# An antibody Fv against a bacterial muconolactone isomerase domain-containing protein

Target sequence: MKILALEVENPACAQTVNPELLREEALAVKQLMQAGWIREIYFHAEAHTAVIVMEAQDRSEAEAFLFGLPLVRSGAIRFDIIPLEPYDGFNRLL

Starting Fv: VH: QITLKESGPTLVKPTQTLTLTCTVSGFSLTEYIMHWIRQPPGKALEWLGVILPSDSKLYNAAFMSRLTITKDNSKNQVVLTMNNMDPVDTATYYCARTETTVLSFDYWGQGTLVTVSS VL: DIQMTQSPSSLSASVGDRVTITCKASQDILKALAWYQQKPGKAPKLLIYDATNRATGVPDRFSGSGYGTDFTFTISSLQPEDIATYFCQQDFIIRQTFGQGTKLEIK

Computed backbone of the complex, before any changes:
């Protein structure tokens, strides 16, 4: 299923972020993309928080993959996880 | 003292469902990540799956169709359920924990040998 | 998945020898590598985490090095009690993988 994940920053843990941790994060994201779990990644244009489109079995699997990210494990960020369904509004035309 | 102990049947017939329980003490399942790992006799370790403090789960793709991991935080128990057992599933089954920040396995259970045989 | 390849698969050495085992990851895992010791009939024991850090109570003769894809585990002076199988594990992502192991014997 498609899953939208929206980064939420934790200001109380911002001091845990350093250049080395950010490099670890970028490499982990790259590997999840290469494996096909992360399909697209962007920054929110105003907030500069990550917006991730994933492919996973369910919300639980997506949360587990995202938990593996260094910034999530450090407590610096979390993700709001939004499972998606196919658009079926065209059924209204029947 | 931190302990993990696997319990359940040691002999299972082909096609039956295996249920193993890992009972932990000395730490909270709301704070640590729990894994199931198996080792066929004379072979390498195989990672089966993980359950997070949040109850989110991830399974090895080779087993995900017949594998379920659950936990009960109040009972200090993590449960592995594996359907449709086959003789090739004969192995020692371990539970192990990781911290949330460093994902190496700092504590393991003693393991339980499960034999799948007619 | 991240594949972990150990070398050699087995080795034989004398007491007092320096022993070296290597582990190669199929992709960059930075420092996210652990080494374990497993004696026959026992659960694995963590020796090294984050490629270079000894776990609590682990003797100084055990060390690890490496970064990226190529990692080395070293026993500086082999002791009789070090007979075991040793294996590496990547912990860079939540989906864990293990090396196939290196069986160490004393001549």
């Amino acid at each position: 299923m498609k899953i939208l994940a929206l980064e939420v920053e934790n200001p109380a843990c911002a001091q845990t972020v350093n250049p080395e941790l950010l490099r670890e994060e970028a490499l982990a994201v790259k590997q999840l993309m290469q494996a096909g779990w992360i399909r697209e990644i962007y920054f929110h244009a105003e907030a500069h928080t990550a917006v991730i489109v994933m492919e996973a079995q369910d919300r639980s699997e997506a949360e587990a993959f995202l938990f593996g990210l260094p910034l999530v494990r450090s407590g610096a960020i979390r993700f709001d996880i939004i499972p998606l369904e196919p658009y079926d509004g065209f059924n209204r035309l029947l | 003292q931190i302990t993990l102990k696997e319990s359940g049947p040691t002999l299972v017939k082909p096609t039956q469902t295996l249920t193993l329980t890992c009972t932990v003490s000395g730490f909270s399942l709301t704070e640590y990540i729990m894994h199931w790992i198996r080792q066929p006799p004379g072979k390498a370790l195989e990672w089966l799956g993980v359950i997070l403090p949040s109850d989110s789960k991830l399974y090895n793709a080779a087993f995900m169709s017949r594998l379920t991991i659950t936990k009960d935080n109040s009972k200090n128990q993590v449960v592995l359920t594996m359907n449709n057992m086959d003789p090739v599933d004969t192995a020692t089954y371990y539970c192990a924990r990781t911290e949330t920040t460093v994902l190496s396995f700092d504590y393991w259970g003693q393991g339980t040998l499960v034999t799948v045989s007619s | 998945d991240i594949q972990m390849t150990q070398s050699p698969s087995s080795l034989s050495a004398s007491v007092g020898d320096r022993v070296t085992i290597t582990c190669k990851a199929s992709q960059d895992i930075l420092k996210a590598l652990a080494w374990y010791q497993q004696k026959p009939g026992k659960a694995p024991k963590l020796l090294i985490y984050d490629a270079t850090n000894r776990a609590t109570g682990v003797p100084d003769r055990f060390s690890g090095s490496g970064y990226g894809t190529d990692f080395t585990f070293t026993i500086s002076s082999l002791q009789p009690e070090d007979i075991a199988t040793y294996f590496c594990q990547q912990d860079f992502i939540i989906r864990q993988t293990f090396g196939q192991g290196t069986k160490l014997e004393i001549k």

The site was largely helical. The heavy chain covered the target's S60 to F67 stretch and reached R73, while the light chain lay against E24, L27, A28 and Q31. Binder residues carry the prefix H: (heavy) or L: (light), target residues carry none, and numbering is sequential along each chain. All structures and outcomes were computed, with a prediction rather than an assay settling each comparison.

## CDR-H3, CDR-H2 and CDR-L1

The first variant combined T to Q at position H:100 with Q to Y at position L:27, and predicted affinity rose. H:Q100 lay against F67, as the threonine had. Where the light-chain glutamine had only touched Q31, the tyrosine contacted target residues L27 and Q31 and hydrogen-bonded to their backbone. Either mutation could have been responsible, and both were carried forward.

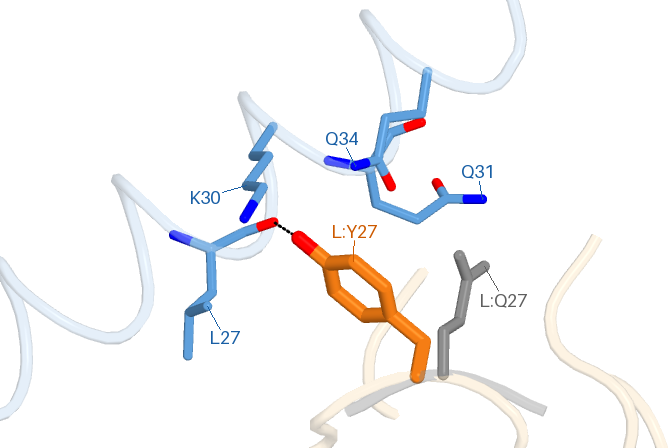
Q to Y at position L:27, with the old side chain gray, the new one orange and the target's L27, K30, Q31 and Q34 blue. Each close-up shows one of several predicted models, with close polar atoms joined by dashes; only those that persist from model to model count as bonds in the text.

L to V at position H:52, Q to W at H:100 and T to D at H:101 were together predicted to weaken binding greatly. The original residues had touched A64 and F67 and hydrogen-bonded to R73. No reliable complex emerged, so the cause remained unknown.

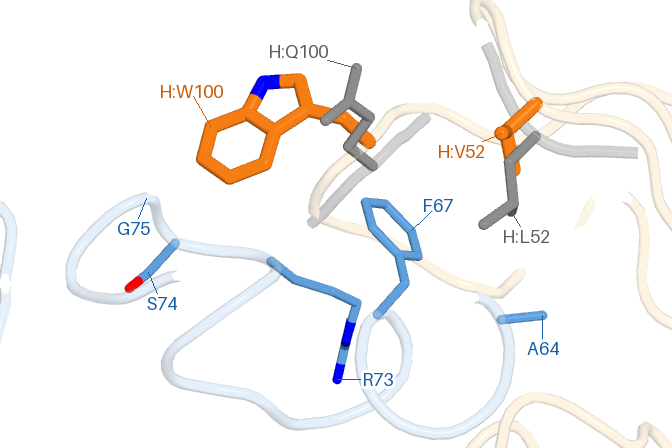
L to V at H:52 and Q to W at H:100, laid onto the earlier pose near A64, F67 and R73.

A variant with Q to E at position H:100 and L to Y at H:103 underperformed in silico. The tyrosine rested on R73 as the leucine had, but the glutamate left F67 and only grazed R73. It may have paid the cost of desolvating a charge without gaining a salt bridge.

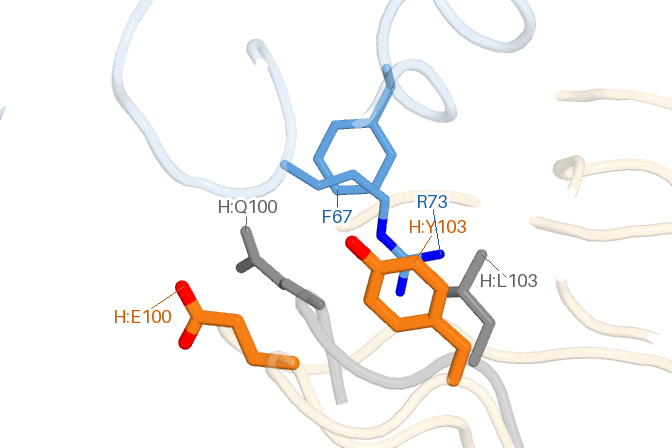
Q to E at H:100 and L to Y at H:103, with F67 and R73.

With L to G at position H:52 and S to G at H:56, predicted affinity fell sharply. The complex could not be placed with confidence. The lost side chains had covered S60, E63, A64 and F67, and two glycines may also have loosened the loop.

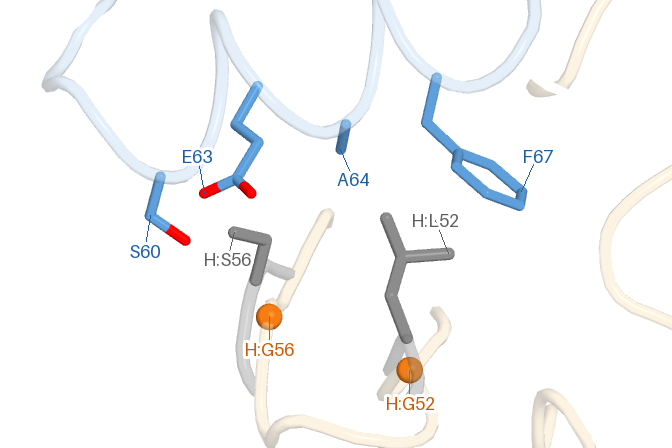
Glycine mutations at H:52 and H:56, laid onto the earlier pose near S60, E63, A64 and F67.

Q to T at position H:100, L to Q at H:103 and Y to Q at L:27 gave what was expected to be a weaker binder. Both heavy-chain positions kept their partners, while L:Q27 bonded to Q31 without the tyrosine's backbone hydrogen bonds. Undoing the two earlier mutations plausibly undid their gain.

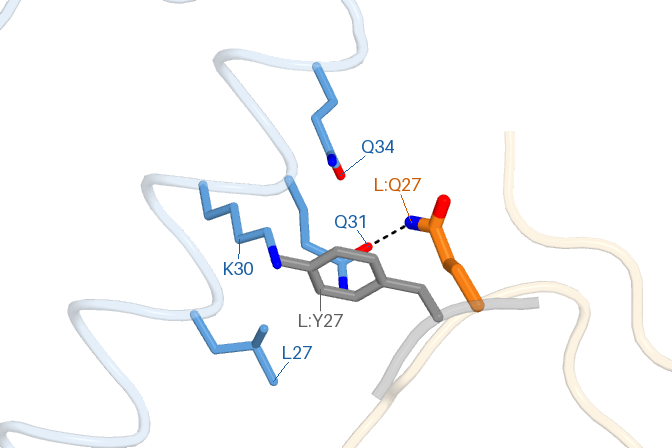
Y to Q at L:27, beside the target's L27 and Q31.

## Around R73, F65 and E63

L to Q at position H:103, A to Y at L:32 and D to H at L:91 were predicted to strengthen binding. H:103 stayed against R73. Neither light-chain position had made a steady contact, but now L:Y32 hydrogen-bonded to E24 and the backbone of L:H91 to R73. H:Q100 also gained bonds to the backbone of V72 and R73. This wider polar network probably helped, though no single mutation could be credited. All three were kept.

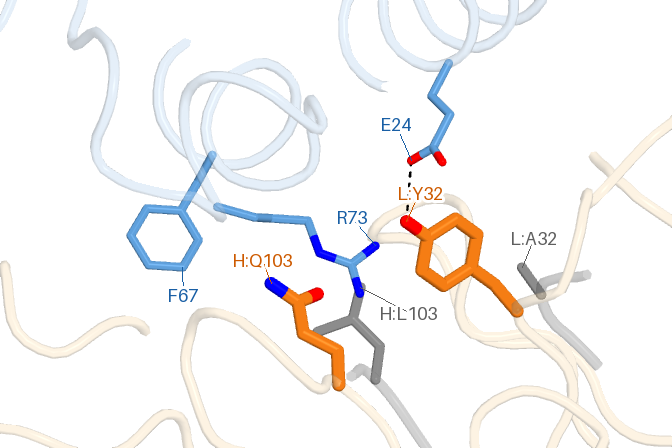
L to Q at H:103 and A to Y at L:32, with E24, F67 and R73.

R to L at position L:95 left predicted affinity about level. Leucine leaned on F65 just as arginine had, suggesting that a hydrocarbon surface sufficed in this pose. The arginine was retained.

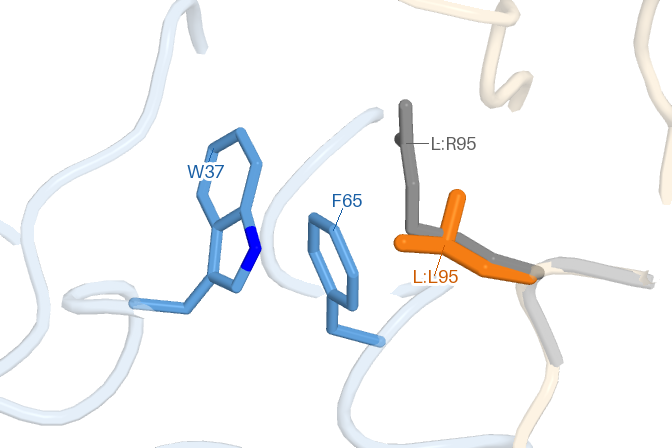
R to L at L:95, near W37 and F65.

S to A at position H:56 made little difference in silico. Alanine still touched S60 and E63 but could not hydrogen-bond to E63, so that bond appeared dispensable. The serine stayed.

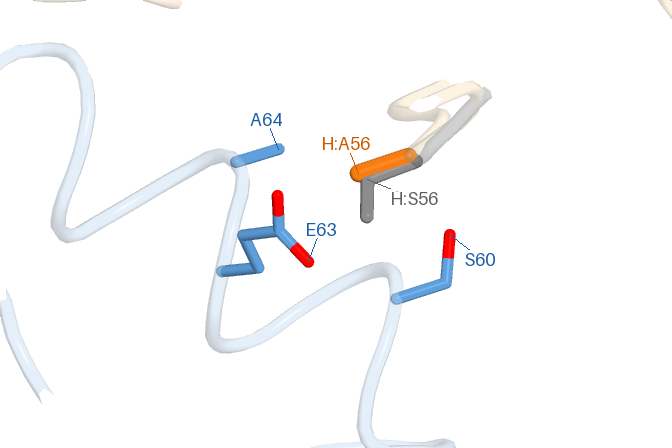
S to A at H:56, with S60, E63 and A64.

The variant with I to P at position L:94 outperformed the best design so far in silico. Isoleucine had contacted F65, whereas proline met both A64 and F65. The pose shifted: H:Q103 gained a hydrogen bond to the F67 backbone and L:Y27 one to Q31, while H:K57 lost its bond to S60. Proline restricts the backbone and may have held CDR-L3 in a shape that suited the helix. It was carried forward.

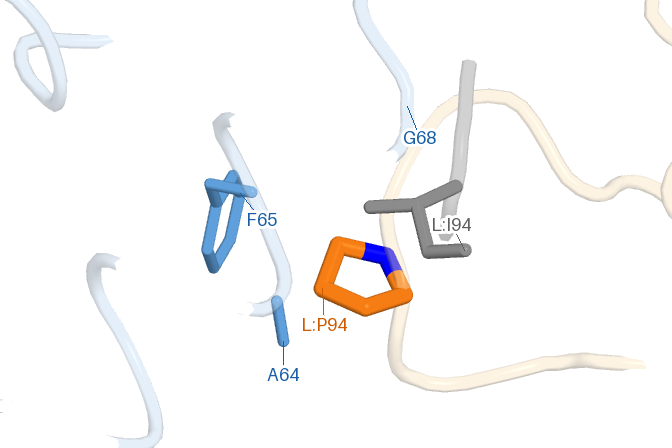
I to P at L:94, with A64, F65 and G68.

## The light chain at Q31

Predicted affinity fell with Y to W at position L:27. Tryptophan covered Q31 and A35 as tyrosine had, but lost the hydrogen bonds to Q31 and to the backbone of both residues. The larger ring apparently could not stand in for a well-placed polar group.

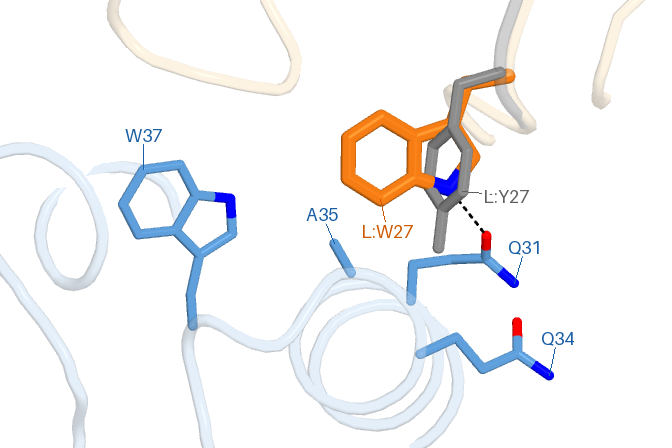
Y to W at L:27, among Q31, Q34, A35 and W37.

Y to Q at position L:27 was predicted to leave binding much the same. Glutamine gave up A35 and the backbone bonds but, unlike tryptophan, still hydrogen-bonded to Q31. That bond may have mattered more than an aromatic ring. The tyrosine remained.

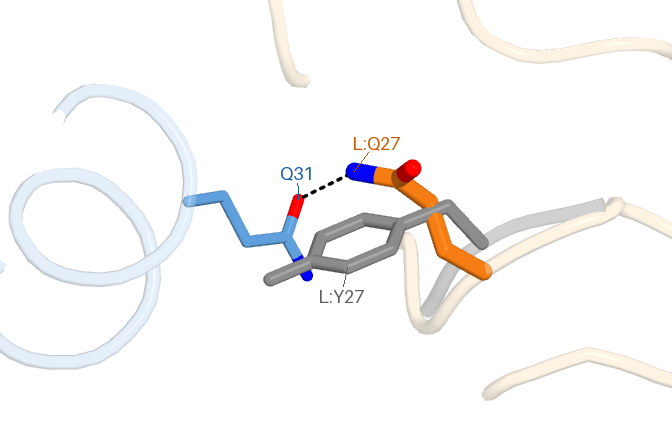
Y to Q at L:27 beside Q31, with the old binder laid onto the new pose.

A variant carrying D to E at position L:28, Y to H at L:32 and F to L at L:92 was expected to be a much weaker binder. L:E28 stayed on Q31, and L:H32 traded packing against R73 for a hydrogen bond. Phenylalanine had sat against the target's A28, Q31 and L32, whereas leucine only brushed its neighbours. That lost packing was a plausible cause, though not an isolated one.

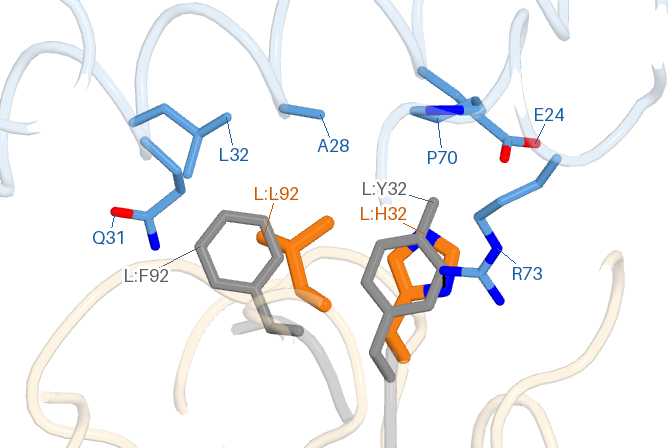
F to L at L:92 and Y to H at L:32, with the target's A28, Q31, L32 and R73.

## The heavy chain at R73 and E63

T to G at position H:101 produced no clear change in predicted affinity. Threonine had made backbone-mediated hydrogen bonds with R73, which glycine scarcely reached. The contacts did not explain this tolerance, and the mutation was not adopted.

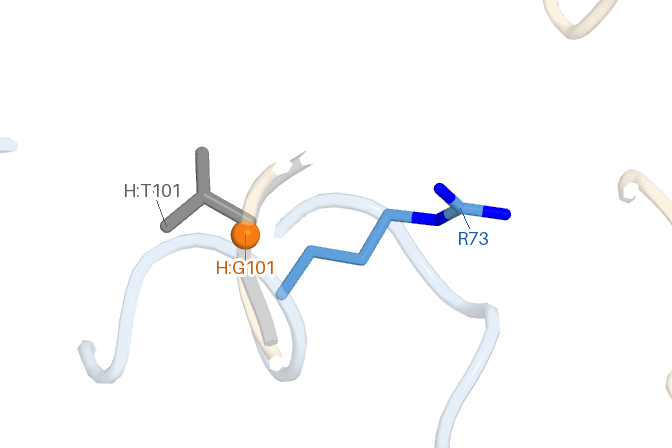
T to G at H:101, next to R73.

S to R at position H:54 was predicted to weaken binding. Serine had hydrogen-bonded to E63. Rather than pairing with that acid, the much longer arginine ended up close to R78, probably adding charge repulsion to the loss of the bond.

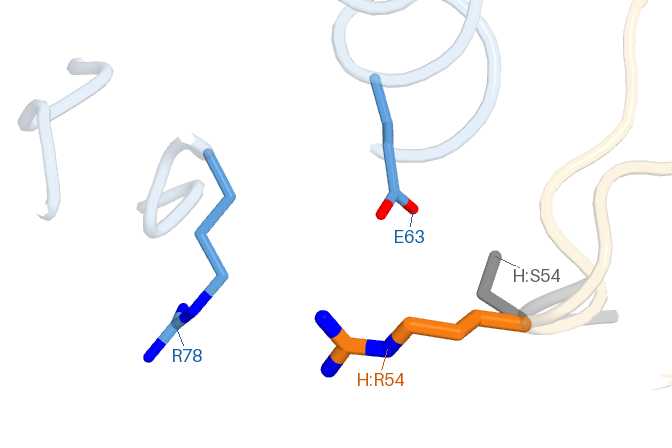
S to R at H:54, with E63 and R78.

Together, L to Y at position H:52 and S to Y at H:56 underperformed by a wide margin in silico. H:Y52 kept F67 and exchanged E63 for A64, while H:Y56 left S60 and lay against E63. The hydrogen bonds to E63 from both H:54 and H:56 disappeared, suggesting that the rings crowded out the carboxylate's polar partners.

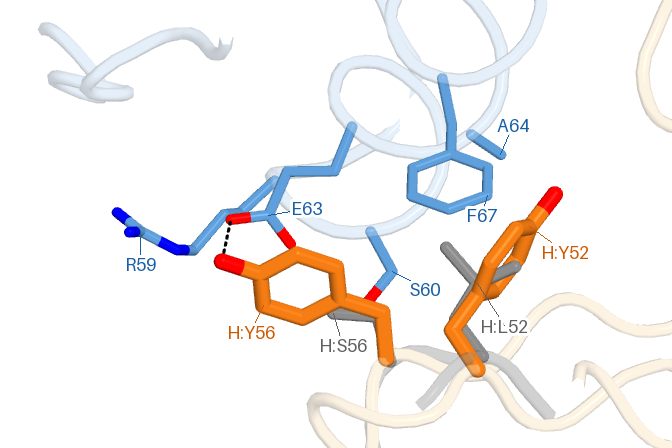
Tyrosine mutations at H:52 and H:56, with S60, E63, A64 and F67.

## Both chains, from F67 to Q31

With L to F at position H:52, L to D at L:30 and R to Y at L:95, predicted affinity dropped steeply. Beforehand, H:L52 had contacted E63 and F67, L:L30 had covered the target's L27, A28 and Q31, and L:R95 had formed a salt bridge with E61. The variant had no trustworthy pose to show which change mattered.

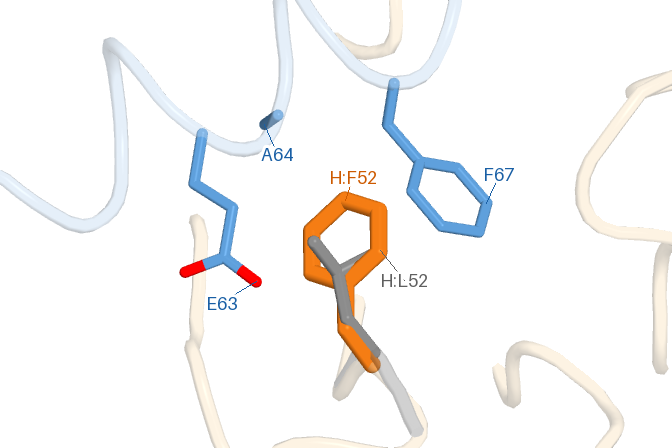
L to F at H:52, laid onto the earlier pose near E63, A64 and F67.

I to V at position H:33 and F to I at L:92 gave what was expected to be a far weaker binder. Valine preserved the contact with F67, but L:I92 reached only Q31, losing the target's A28 and L32. A branched side chain seemed unable to span the patch as the flat ring had, although the smaller valine may also have contributed.

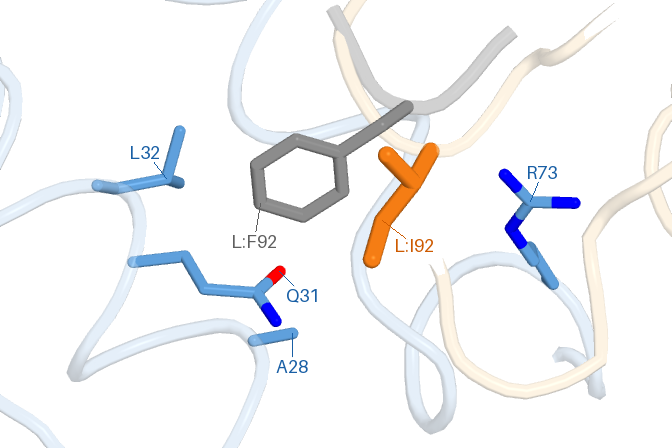
F to I at L:92, with the target's A28, Q31, L32 and R73.

Q to T at position H:100, paired with Y to Q at L:27, underperformed in silico. Threonine kept F67 but lost the contact with R73 and the bond to the V72 backbone, while L:Q27 again held Q31 without A35. Since the light-chain mutation alone had been about neutral in this design, the decline pointed to H:100, where glutamine's longer reach probably counted.

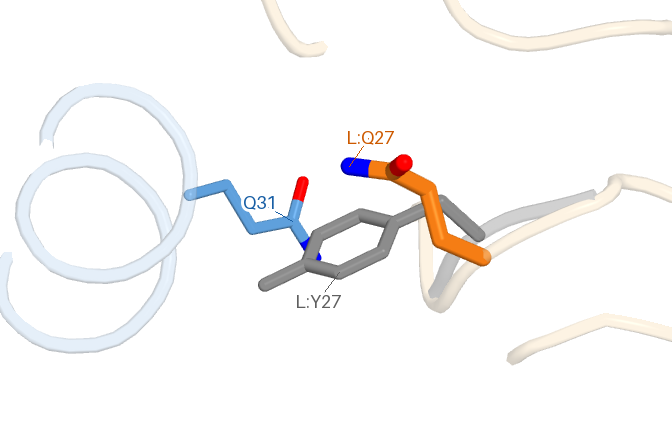
Y to Q at L:27 near Q31, with the old binder laid onto the new pose.

## The whole interface

The best design overall was the one that introduced L:P94. It also carried H:Q100, H:Q103, L:Y27, L:Y32 and L:H91, and was expected to be a far stronger binder than the starting Fv.

Final Fv: VH: QITLKESGPTLVKPTQTLTLTCTVSGFSLTEYIMHWIRQPPGKALEWLGVILPSDSKLYNAAFMSRLTITKDNSKNQVVLTMNNMDPVDTATYYCARTEQTVQSFDYWGQGTLVTVSS VL: DIQMTQSPSSLSASVGDRVTITCKASYDILKYLAWYQQKPGKAPKLLIYDATNRATGVPDRFSGSGYGTDFTFTISSLQPEDIATYFCQQHFIPRQTFGQGTKLEIK

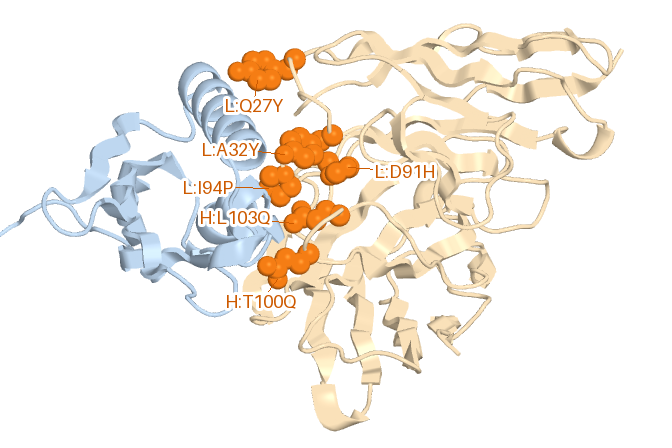
The final complex, with the target pale blue, the binder pale orange and side chains that differ from the start as orange spheres.

The predictions favored nonpolar packing on two helical stretches. L:F92 and L:L30 covered the patch around A28 and Q31, H:I33 and H:L52 met F67, and L:P94, the only gain traced to a lone mutation, sat on A64 and F65. Every variant that replaced the ring at L:92 or the leucine at H:52 fared far worse in silico, though always alongside other mutations.

Around this packing, the predictions favored polar groups of suitable reach: glutamine at H:100 for V72 and R73, the combination of H:Q103, L:Y32 and L:H91 around R73, serine at H:54 for E63, and tyrosine or glutamine at L:27 for Q31. H:56, H:101 and L:95 each tolerated one smaller residue. The predictions argued against arginine at H:54, tryptophan at L:27, and paired glycines or tyrosines in CDR-H2.